The starting design was a 117-residue nanobody (VHH) modelled against a barstar (barnase inhibitor) domain-containing protein from Alphaproteobacteria. All structures and outcomes here are computed predictions, and none was measured in a lab.

Target sequence: MRTIHIDCTGVTSPGAFWQRYLDAIAPAQTESFGRNLDAFWDAVEAGGPGWPGEARLVFTHSDALRPLQCEDGTSFLDALRRIADEATATRIELT

Starting nanobody: QLQLVESGGGLVQAGGSMRLSCAASGSYKLPNVGWHRQAPGKQRELVAAIARFSIDYDDSVKGRFTISRDNTKNTVYLQMNSLKVEDTAVYYCARIVDYSSGLEFYWGQGTQVTVSS

Predicted structure:
Amino acid sequence: MRTIHIDCTGVTSPGAFWQRYLDAIAPAQTESFGRNLDAFWDAVEAGGPGWPGEARLVFTHSDALRPLQCEDGTSFLDALRRIADEATATRIELT
Amino acid sequence: QLQLVESGGGLVQAGGSMRLSCAASGSYKLPNVGWHRQAPGKQRELVAAIARFSIDYDDSVKGRFTISRDNTKNTVYLQMNSLKVEDTAVYYCARIVDYSSGLEFYWGQGTQVTVSS
């Protein structure tokens, strides 16, 4: 099992976050990924598009994501933390 | 393999209520889930969907149907109130996968709901 590091430094939008994630995990599994938190949950928990493979995800400098909001105005970072805390099929760490 | 199993269908009088259940098999966590229905001679249509961070309803059921999840039972419910004869259909629970090209659905076996006048 490999560890994949995603550096969040300089990420200013959810779109930039998803591109950073996709660049990190591998091209062959990424072309059809839906680029949203619900799609990410399906990927990491059920093996859908955007699945990182047999891997541990470490999002570094994740406090850079603090200003990001979901479309409904809620915190993007808080939602990502909830996924990291609740996922069981993929180990996810925010540092 | 993740499998979704529907239950709770049957016969009900117009104006009545019924609750459908959709459970994930084995040790799998619930994916993003939708309820669809297919009336005789018609296309299968989305009724309600529940994802980790969103809930959606078709306009024809909004206010009458409620989708919810119970993480402790690993089950999604569709509570159907104020049922009408036109709600008669086979109801399918589906895993929803959000591709960049659009949503795709991976169906359960279906459960019949019949609303009599």

Residues are numbered sequentially along each chain, not by an antibody scheme. The nanobody sat on an acidic, largely helical face of the target. CDR1 lay near target Glu45, CDR2 reached between target Asp38, Trp41 and the helix carrying Arg82, Ile83 and Glu86, and CDR3 covered target Asp42, Pro49 and the loop from Glu31 to Asn36. Each round mutated the best nanobody so far, called the baseline, and was judged against it.

## Round 1: Arg52→Leu

Arg52 in CDR2 lay against target Trp41, made a backbone hydrogen bond to Asp38 and formed a salt bridge with Glu86, close to the like-charged Arg82. The predicted effect of leucine was strongly positive, and the mutant became the baseline.

Leu52 nestled among target Trp41, Arg82, Ile83 and Glu86, with a backbone hydrogen bond to Arg82, while binder Pro31 gained contact with Trp41. Filling this partly hydrophobic site and removing the repulsion probably outweighed the lost salt bridge.

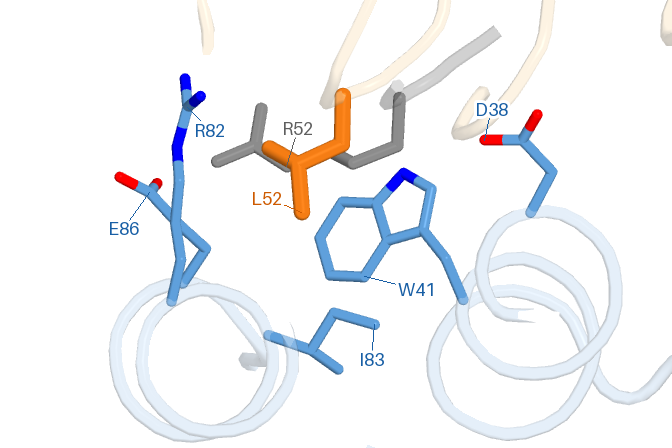
Arg52→Leu, with the old side chain in gray, the new one in orange, and target Asp38, Trp41, Arg82, Ile83 and Glu86 in blue. Throughout, dashed lines are the polar contacts of just the one model drawn; the text counts only contacts that most of the models share.

## Round 2: Arg95→Tyr

Arg95 in CDR3 formed a salt bridge with target Asp42. Tyrosine had a large negative predicted effect and was dropped. It still touched Asp42 and hydrogen-bonded to it, but a neutral hydroxyl was apparently a poor substitute for a positive charge on this acidic surface.

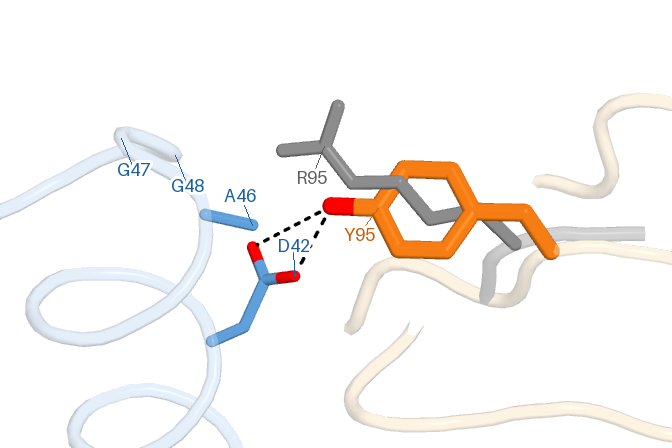
Arg95→Tyr beside target Asp42 and Ala46.

## Round 3: Asn32→Gln

The binder's Asn32, in CDR1, hydrogen-bonded to the backbone of target Asp38. Lengthening it to glutamine came out negative in the prediction, so asparagine stayed. Gln32 only grazed Asp38, suggesting that the extra methylene carried the amide out of bonding position.

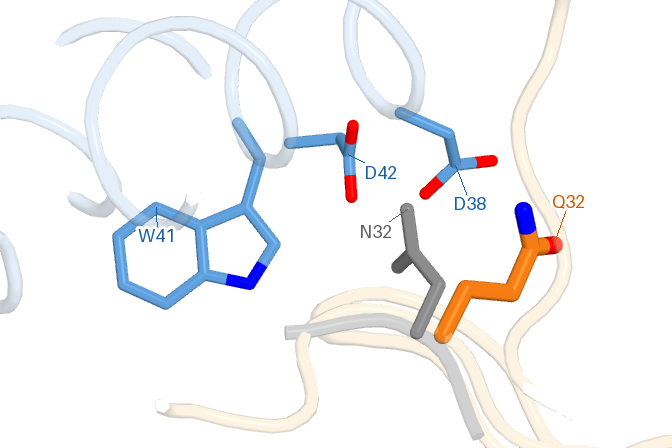
Asn32→Gln with target Asp38, Trp41 and Asp42.

## Round 4: Phe53→Pro/Ser100→Tyr

Phe53 in CDR2 rested on target Ala79, Arg82 and Ile83, and Ser100 in CDR3 shared a backbone hydrogen bond with target Ser32. Together the mutations had a negative predicted effect, and the baseline held.

Pro53 made only faint contact with the target. Tyr100 kept the backbone bond and added packing against target Ser32 and Arg35. Losing the phenyl ring was a plausible cost, though this round alone could not separate the mutations.

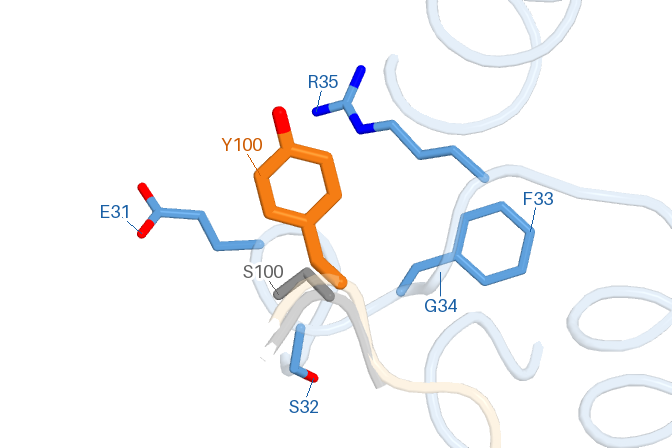
Ser100→Tyr along the target loop from Glu31 to Arg35.

## Round 5: Ser100→Tyr

Ser100, backbone-bonded to target Ser32, was now mutated alone. The predicted effect was about neutral, and serine remained. Tyr100 again lay against target Ser32 and Arg35, without evident benefit. This pointed to proline as the source of the loss in round 4.

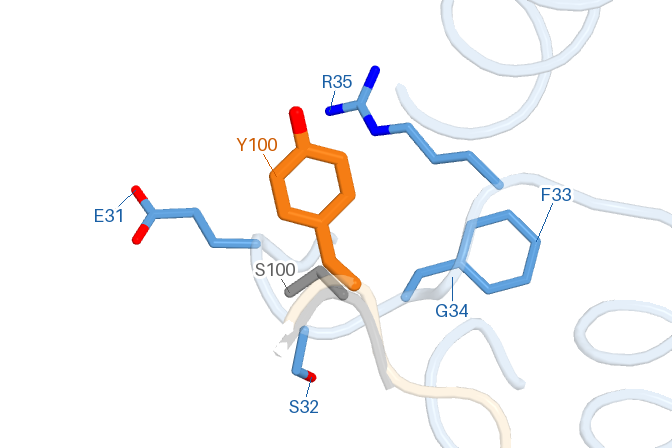
Ser100→Tyr near target Ser32 and Arg35.

## Round 6: Pro31→Trp

Pro31 in CDR1 fitted against target Trp41, Asp42, Glu45 and Ala46, with a backbone hydrogen bond to Trp41. With tryptophan the prediction turned sharply negative, and proline was kept.

Of those partners, Trp31 retained only Trp41. Binder Lys29 also left target Glu45 and Thr88, and binder Leu52 came away from Trp41. The indole was probably too bulky for this snug site and displaced its neighbours.

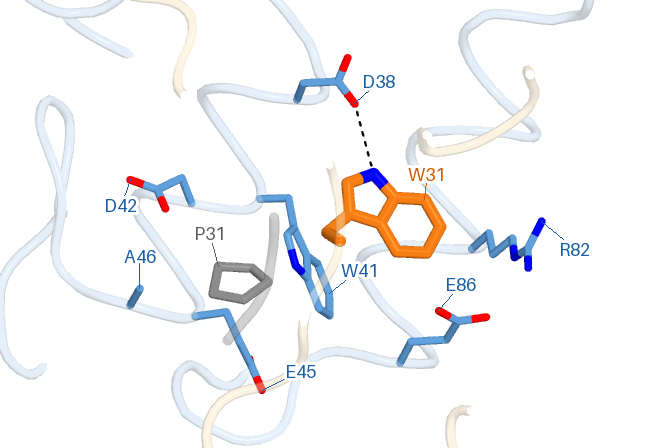
Pro31→Trp facing target Trp41, Asp42, Glu45 and Ala46.

## Round 7: Asn32→Val

Valine replaced the binder asparagine that bonded to the backbone of target Asp38. The predicted effect was negative, leaving the baseline unchanged. Val32 merely brushed target Trp41, and its side chain cannot form a hydrogen bond, which likely explains the loss.

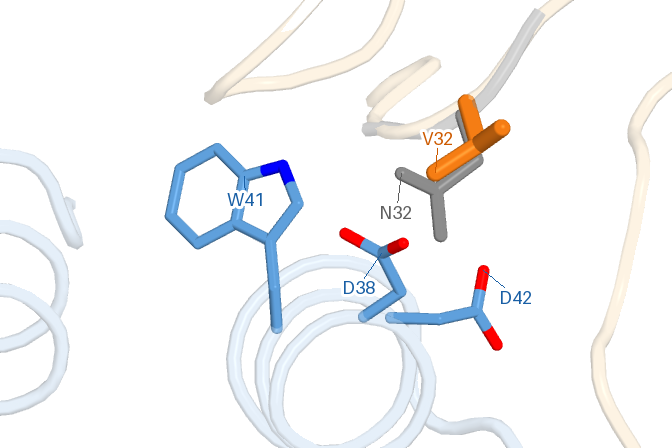
Asn32→Val near target Asp38, Trp41 and Asp42.

## Round 8: Pro31→Val/Arg95→Val

Binder Pro31 sat on the target helix from Trp41 to Ala46, where binder Arg95 paired with Asp42. This double mutation was discarded after a strongly negative predicted effect.

Val31 preserved the packing but not the backbone bond to target Trp41, and Val95 found no lasting partner. Hydrogen bonds from binder Asn32 and Asp98 to the target backbone also disappeared. The missing salt bridge probably contributed, but neither mutation was tested alone.

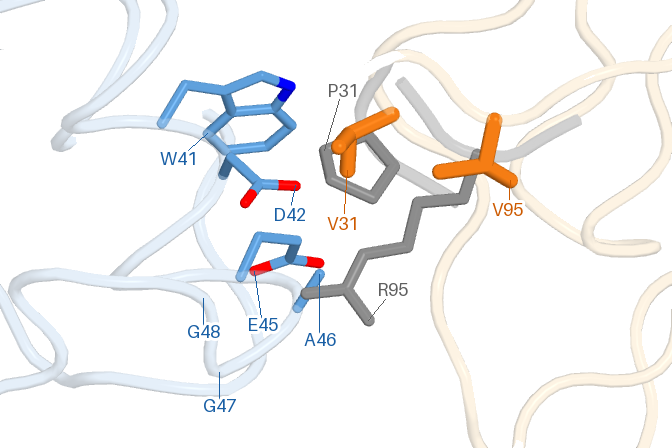
Pro31→Val/Arg95→Val with target Trp41, Asp42, Glu45 and Ala46.

## Round 9: Leu52→Gln/Val97→Tyr

Leu52 filled the site between target Trp41 and Ile83, while Val97 in CDR3 leaned on target Pro49. The predicted effect was large and negative, so neither mutation was carried forward.

Gln52 still met target Trp41 and hydrogen-bonded to Glu86, but no longer packed against Arg82 or Ile83. Tyr97 hardly reached target Asp42 and Pro49. Both positions gave up nonpolar contact, and either could have driven the result.

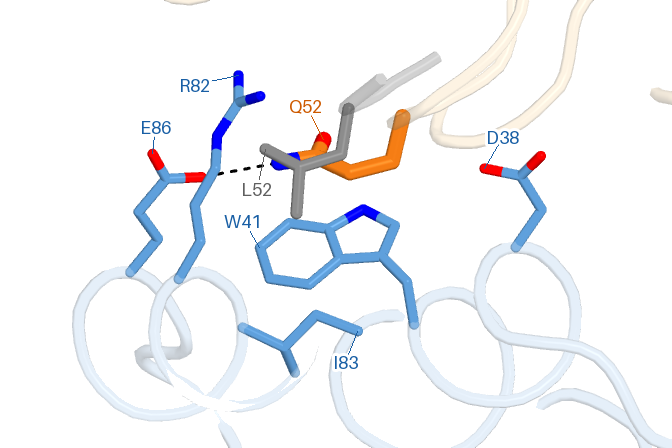
Leu52→Gln among target Trp41, Arg82, Ile83 and Glu86.

## Round 10: Leu52→Thr

Leu52 contacted target Trp41, Arg82, Ile83 and Glu86. Threonine proved strongly negative in the model, and leucine stayed. Thr52 made backbone hydrogen bonds to target Asp38 and Arg82 but lost the packing, probably because it was too short and polar to fill the site.

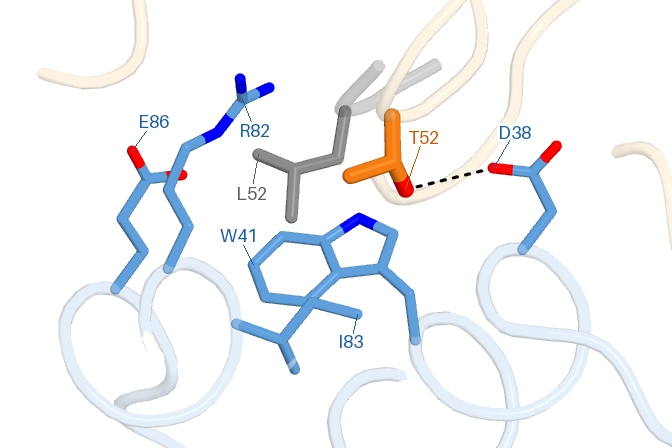
Leu52→Thr with target Asp38, Trp41, Arg82 and Ile83.

## Round 11: Ala51→Gly/Ser100→Tyr

Ala51 in CDR2 lightly touched target Asp38, and Ser100 held its backbone bond to target Ser32. The pair had a positive predicted effect, and both mutations entered the baseline.

Gly51 had no stable target contact, Tyr100 lay against target Ser32 and Arg35, and binder Phe53 regained contact with target Leu37. Since Tyr100 alone had been neutral, the gain appeared to need glycine, by itself or with the tyrosine. Glycine may have let CDR2 settle differently, but the contacts offered no clear explanation.

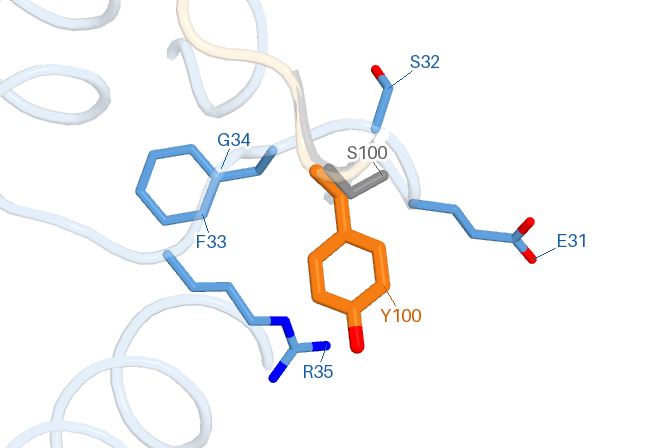
Ser100→Tyr beside target Glu31, Ser32 and Arg35.

## Round 12: Asn32→Ile

Binder Asn32 still hydrogen-bonded to the backbone of target Asp38. Isoleucine gave a negative predicted effect and was not retained. It packed against target Asp38 and Trp41, but that contact apparently could not make up for the hydrogen bond.

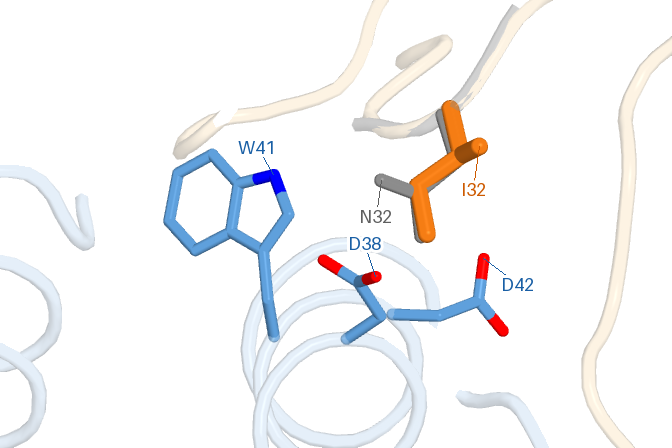
Asn32→Ile beside target Asp38, Trp41 and Asp42.

## Round 13: Arg95→Lys

This mutation kept the positive charge of the residue paired with target Asp42. Its predicted effect was strongly negative, and arginine remained. Lys95 only skimmed target Asp42 and Ala46, with no salt bridge. Charge alone therefore seemed insufficient: the pairing probably needed arginine's longer reach and flat guanidinium group.

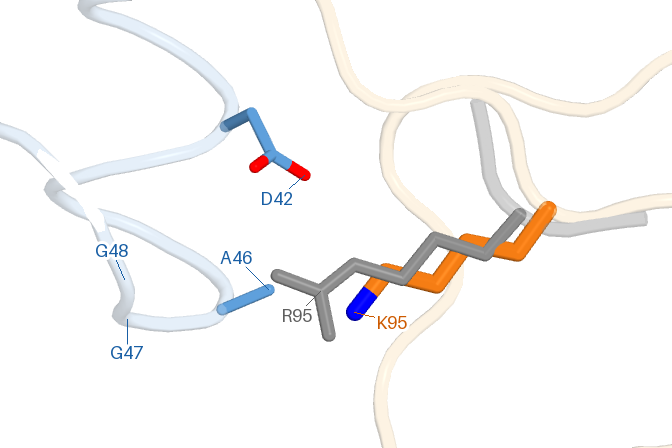
Arg95→Lys near target Asp42 and Ala46.

## Round 14: Asn32→Glu/Gly51→Ala/Tyr100→Ser

In the binder, Asn32 bonded to the backbone of target Asp38, Gly51 had no regular partner, and Tyr100 lay on target Ser32 and Arg35. A large negative predicted effect ruled out the combination.

Glu32 lost the hydrogen bond and placed a negative charge beside target Asp38. Ala51 made no lasting contact, while Ser100 bonded to the backbone of target Glu31 and Ser32. Repulsion was a likely factor, but the other two mutations also undid the gain of round 11.

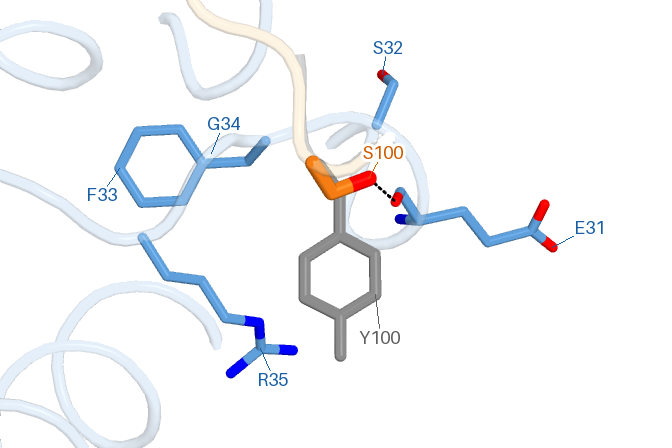
Tyr100→Ser along the target loop from Glu31 to Arg35.

## Round 15: Arg95→Glu

Here the binder's salt-bridge partner for target Asp42 had its charge reversed. The prediction was heavily negative, and the baseline stood. Glu95 sat close to Asp42, presumably turning attraction into repulsion, and binder Val97 lost its hold on target Pro49.

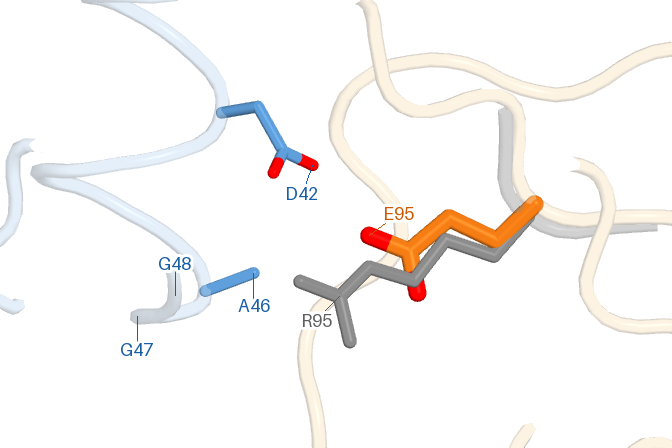
Arg95→Glu with target Asp42, Ala46, Gly47 and Gly48.

## Round 16: Leu30→Ile/Phe53→Pro/Asp98→Glu

Leu30 in CDR1 had no consistent target contact, and Phe53 rested on target Leu37, Ala79, Arg82 and Ile83. Asp98 in CDR3 shared a backbone bond with target Gly34, hydrogen-bonded to Asn36 and touched Ala39. The predicted effect was positive, and all three mutations joined the baseline.

Ile30 stayed off the interface. Glu98 kept target Asn36 and Ala39, but lost the Gly34 bond and approached the like-charged Asp38. Pro53 packed against only target Leu37 and Ala79, yet binder Leu52 and Ser54 gained hydrogen bonds to target Asp38. A reshaped CDR2 may have paid for the lost contacts, although this round could not assign credit.

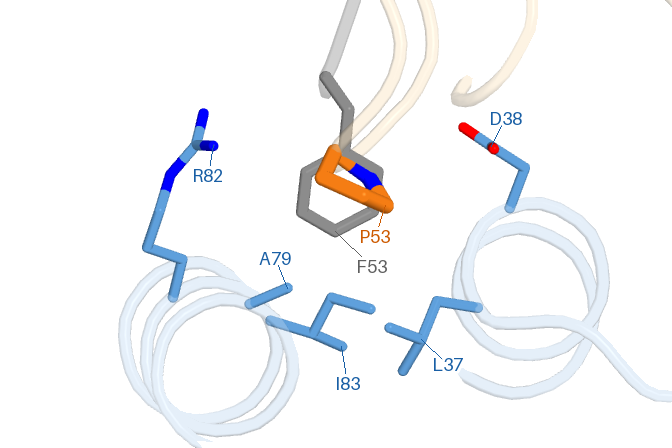
Phe53→Pro among target Leu37, Asp38, Ala79, Arg82 and Ile83.

## Round 17: Pro53→Phe

Pro53, lying against target Leu37 and Ala79, was returned to phenylalanine. The reversal had a negative predicted effect, so proline was kept.

Phe53 recovered contact with target Arg82 and Ile83, but the hydrogen bonds from binder Leu52 and Ser54 to target Asp38 vanished. Proline thus helped in this background, probably by shaping the loop for those bonds. It had not brought them in round 4, so its value seemed to depend on other residues, perhaps the nearby Gly51.

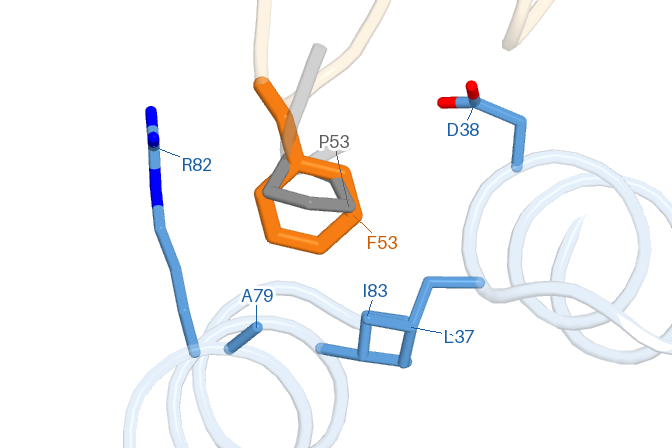
Pro53→Phe with target Leu37, Asp38, Ala79, Arg82 and Ile83.

## The best design

The best design overall came from round 16: QLQLVESGGGLVQAGGSMRLSCAASGSYKIPNVGWHRQAPGKQRELVAAIGLPSIDYDDSVKGRFTISRDNTKNTVYLQMNSLKVEDTAVYYCARIVEYYSGLEFYWGQGTQVTVSS

It carried Leu30→Ile/Ala51→Gly/Arg52→Leu/Phe53→Pro/Asp98→Glu/Ser100→Tyr. Relative to the start, their combined predicted effect was strongly positive, and the interface was modelled with confidence.

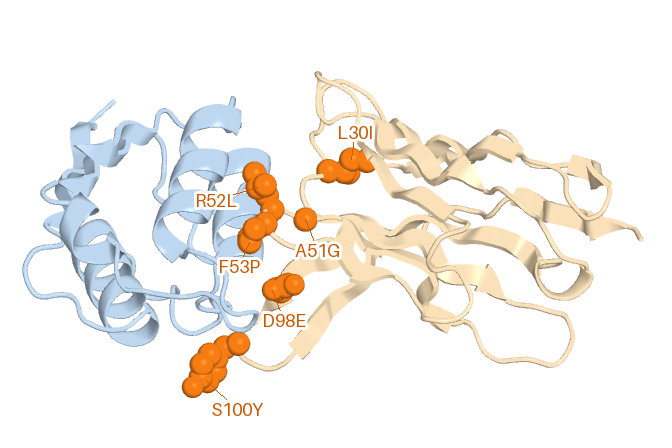
The final complex, with the target in pale blue, the binder in pale orange and the side chains that differ from the start as orange spheres.

## What this target wants

The predictions favored a binder anchored around the target helix bearing Asp38, Trp41 and Asp42. Binder position 52 did best with hydrophobic leucine between target Trp41 and Ile83. Position 95 needed arginine to pair with target Asp42, and position 32 needed asparagine's short amide to bond to the backbone of target Asp38. A compact proline suited position 31, against the same helix.

In CDR2, the predictions favored Gly51 and, in the final background, Pro53, with Ser54 bonded to target Asp38. Support for the other retained mutations was thinner: Tyr100 was neutral alone, and Ile30 and Glu98 were never isolated.

The changes to avoid, by these predictions, were charged or polar residues at binder position 52, a bulky ring at 31, and acids at 32 or 95, where they faced target aspartates. Even the conservative Arg95→Lys and Asn32→Gln were disfavored, which suggests that these polar contacts depended on geometry as much as chemistry.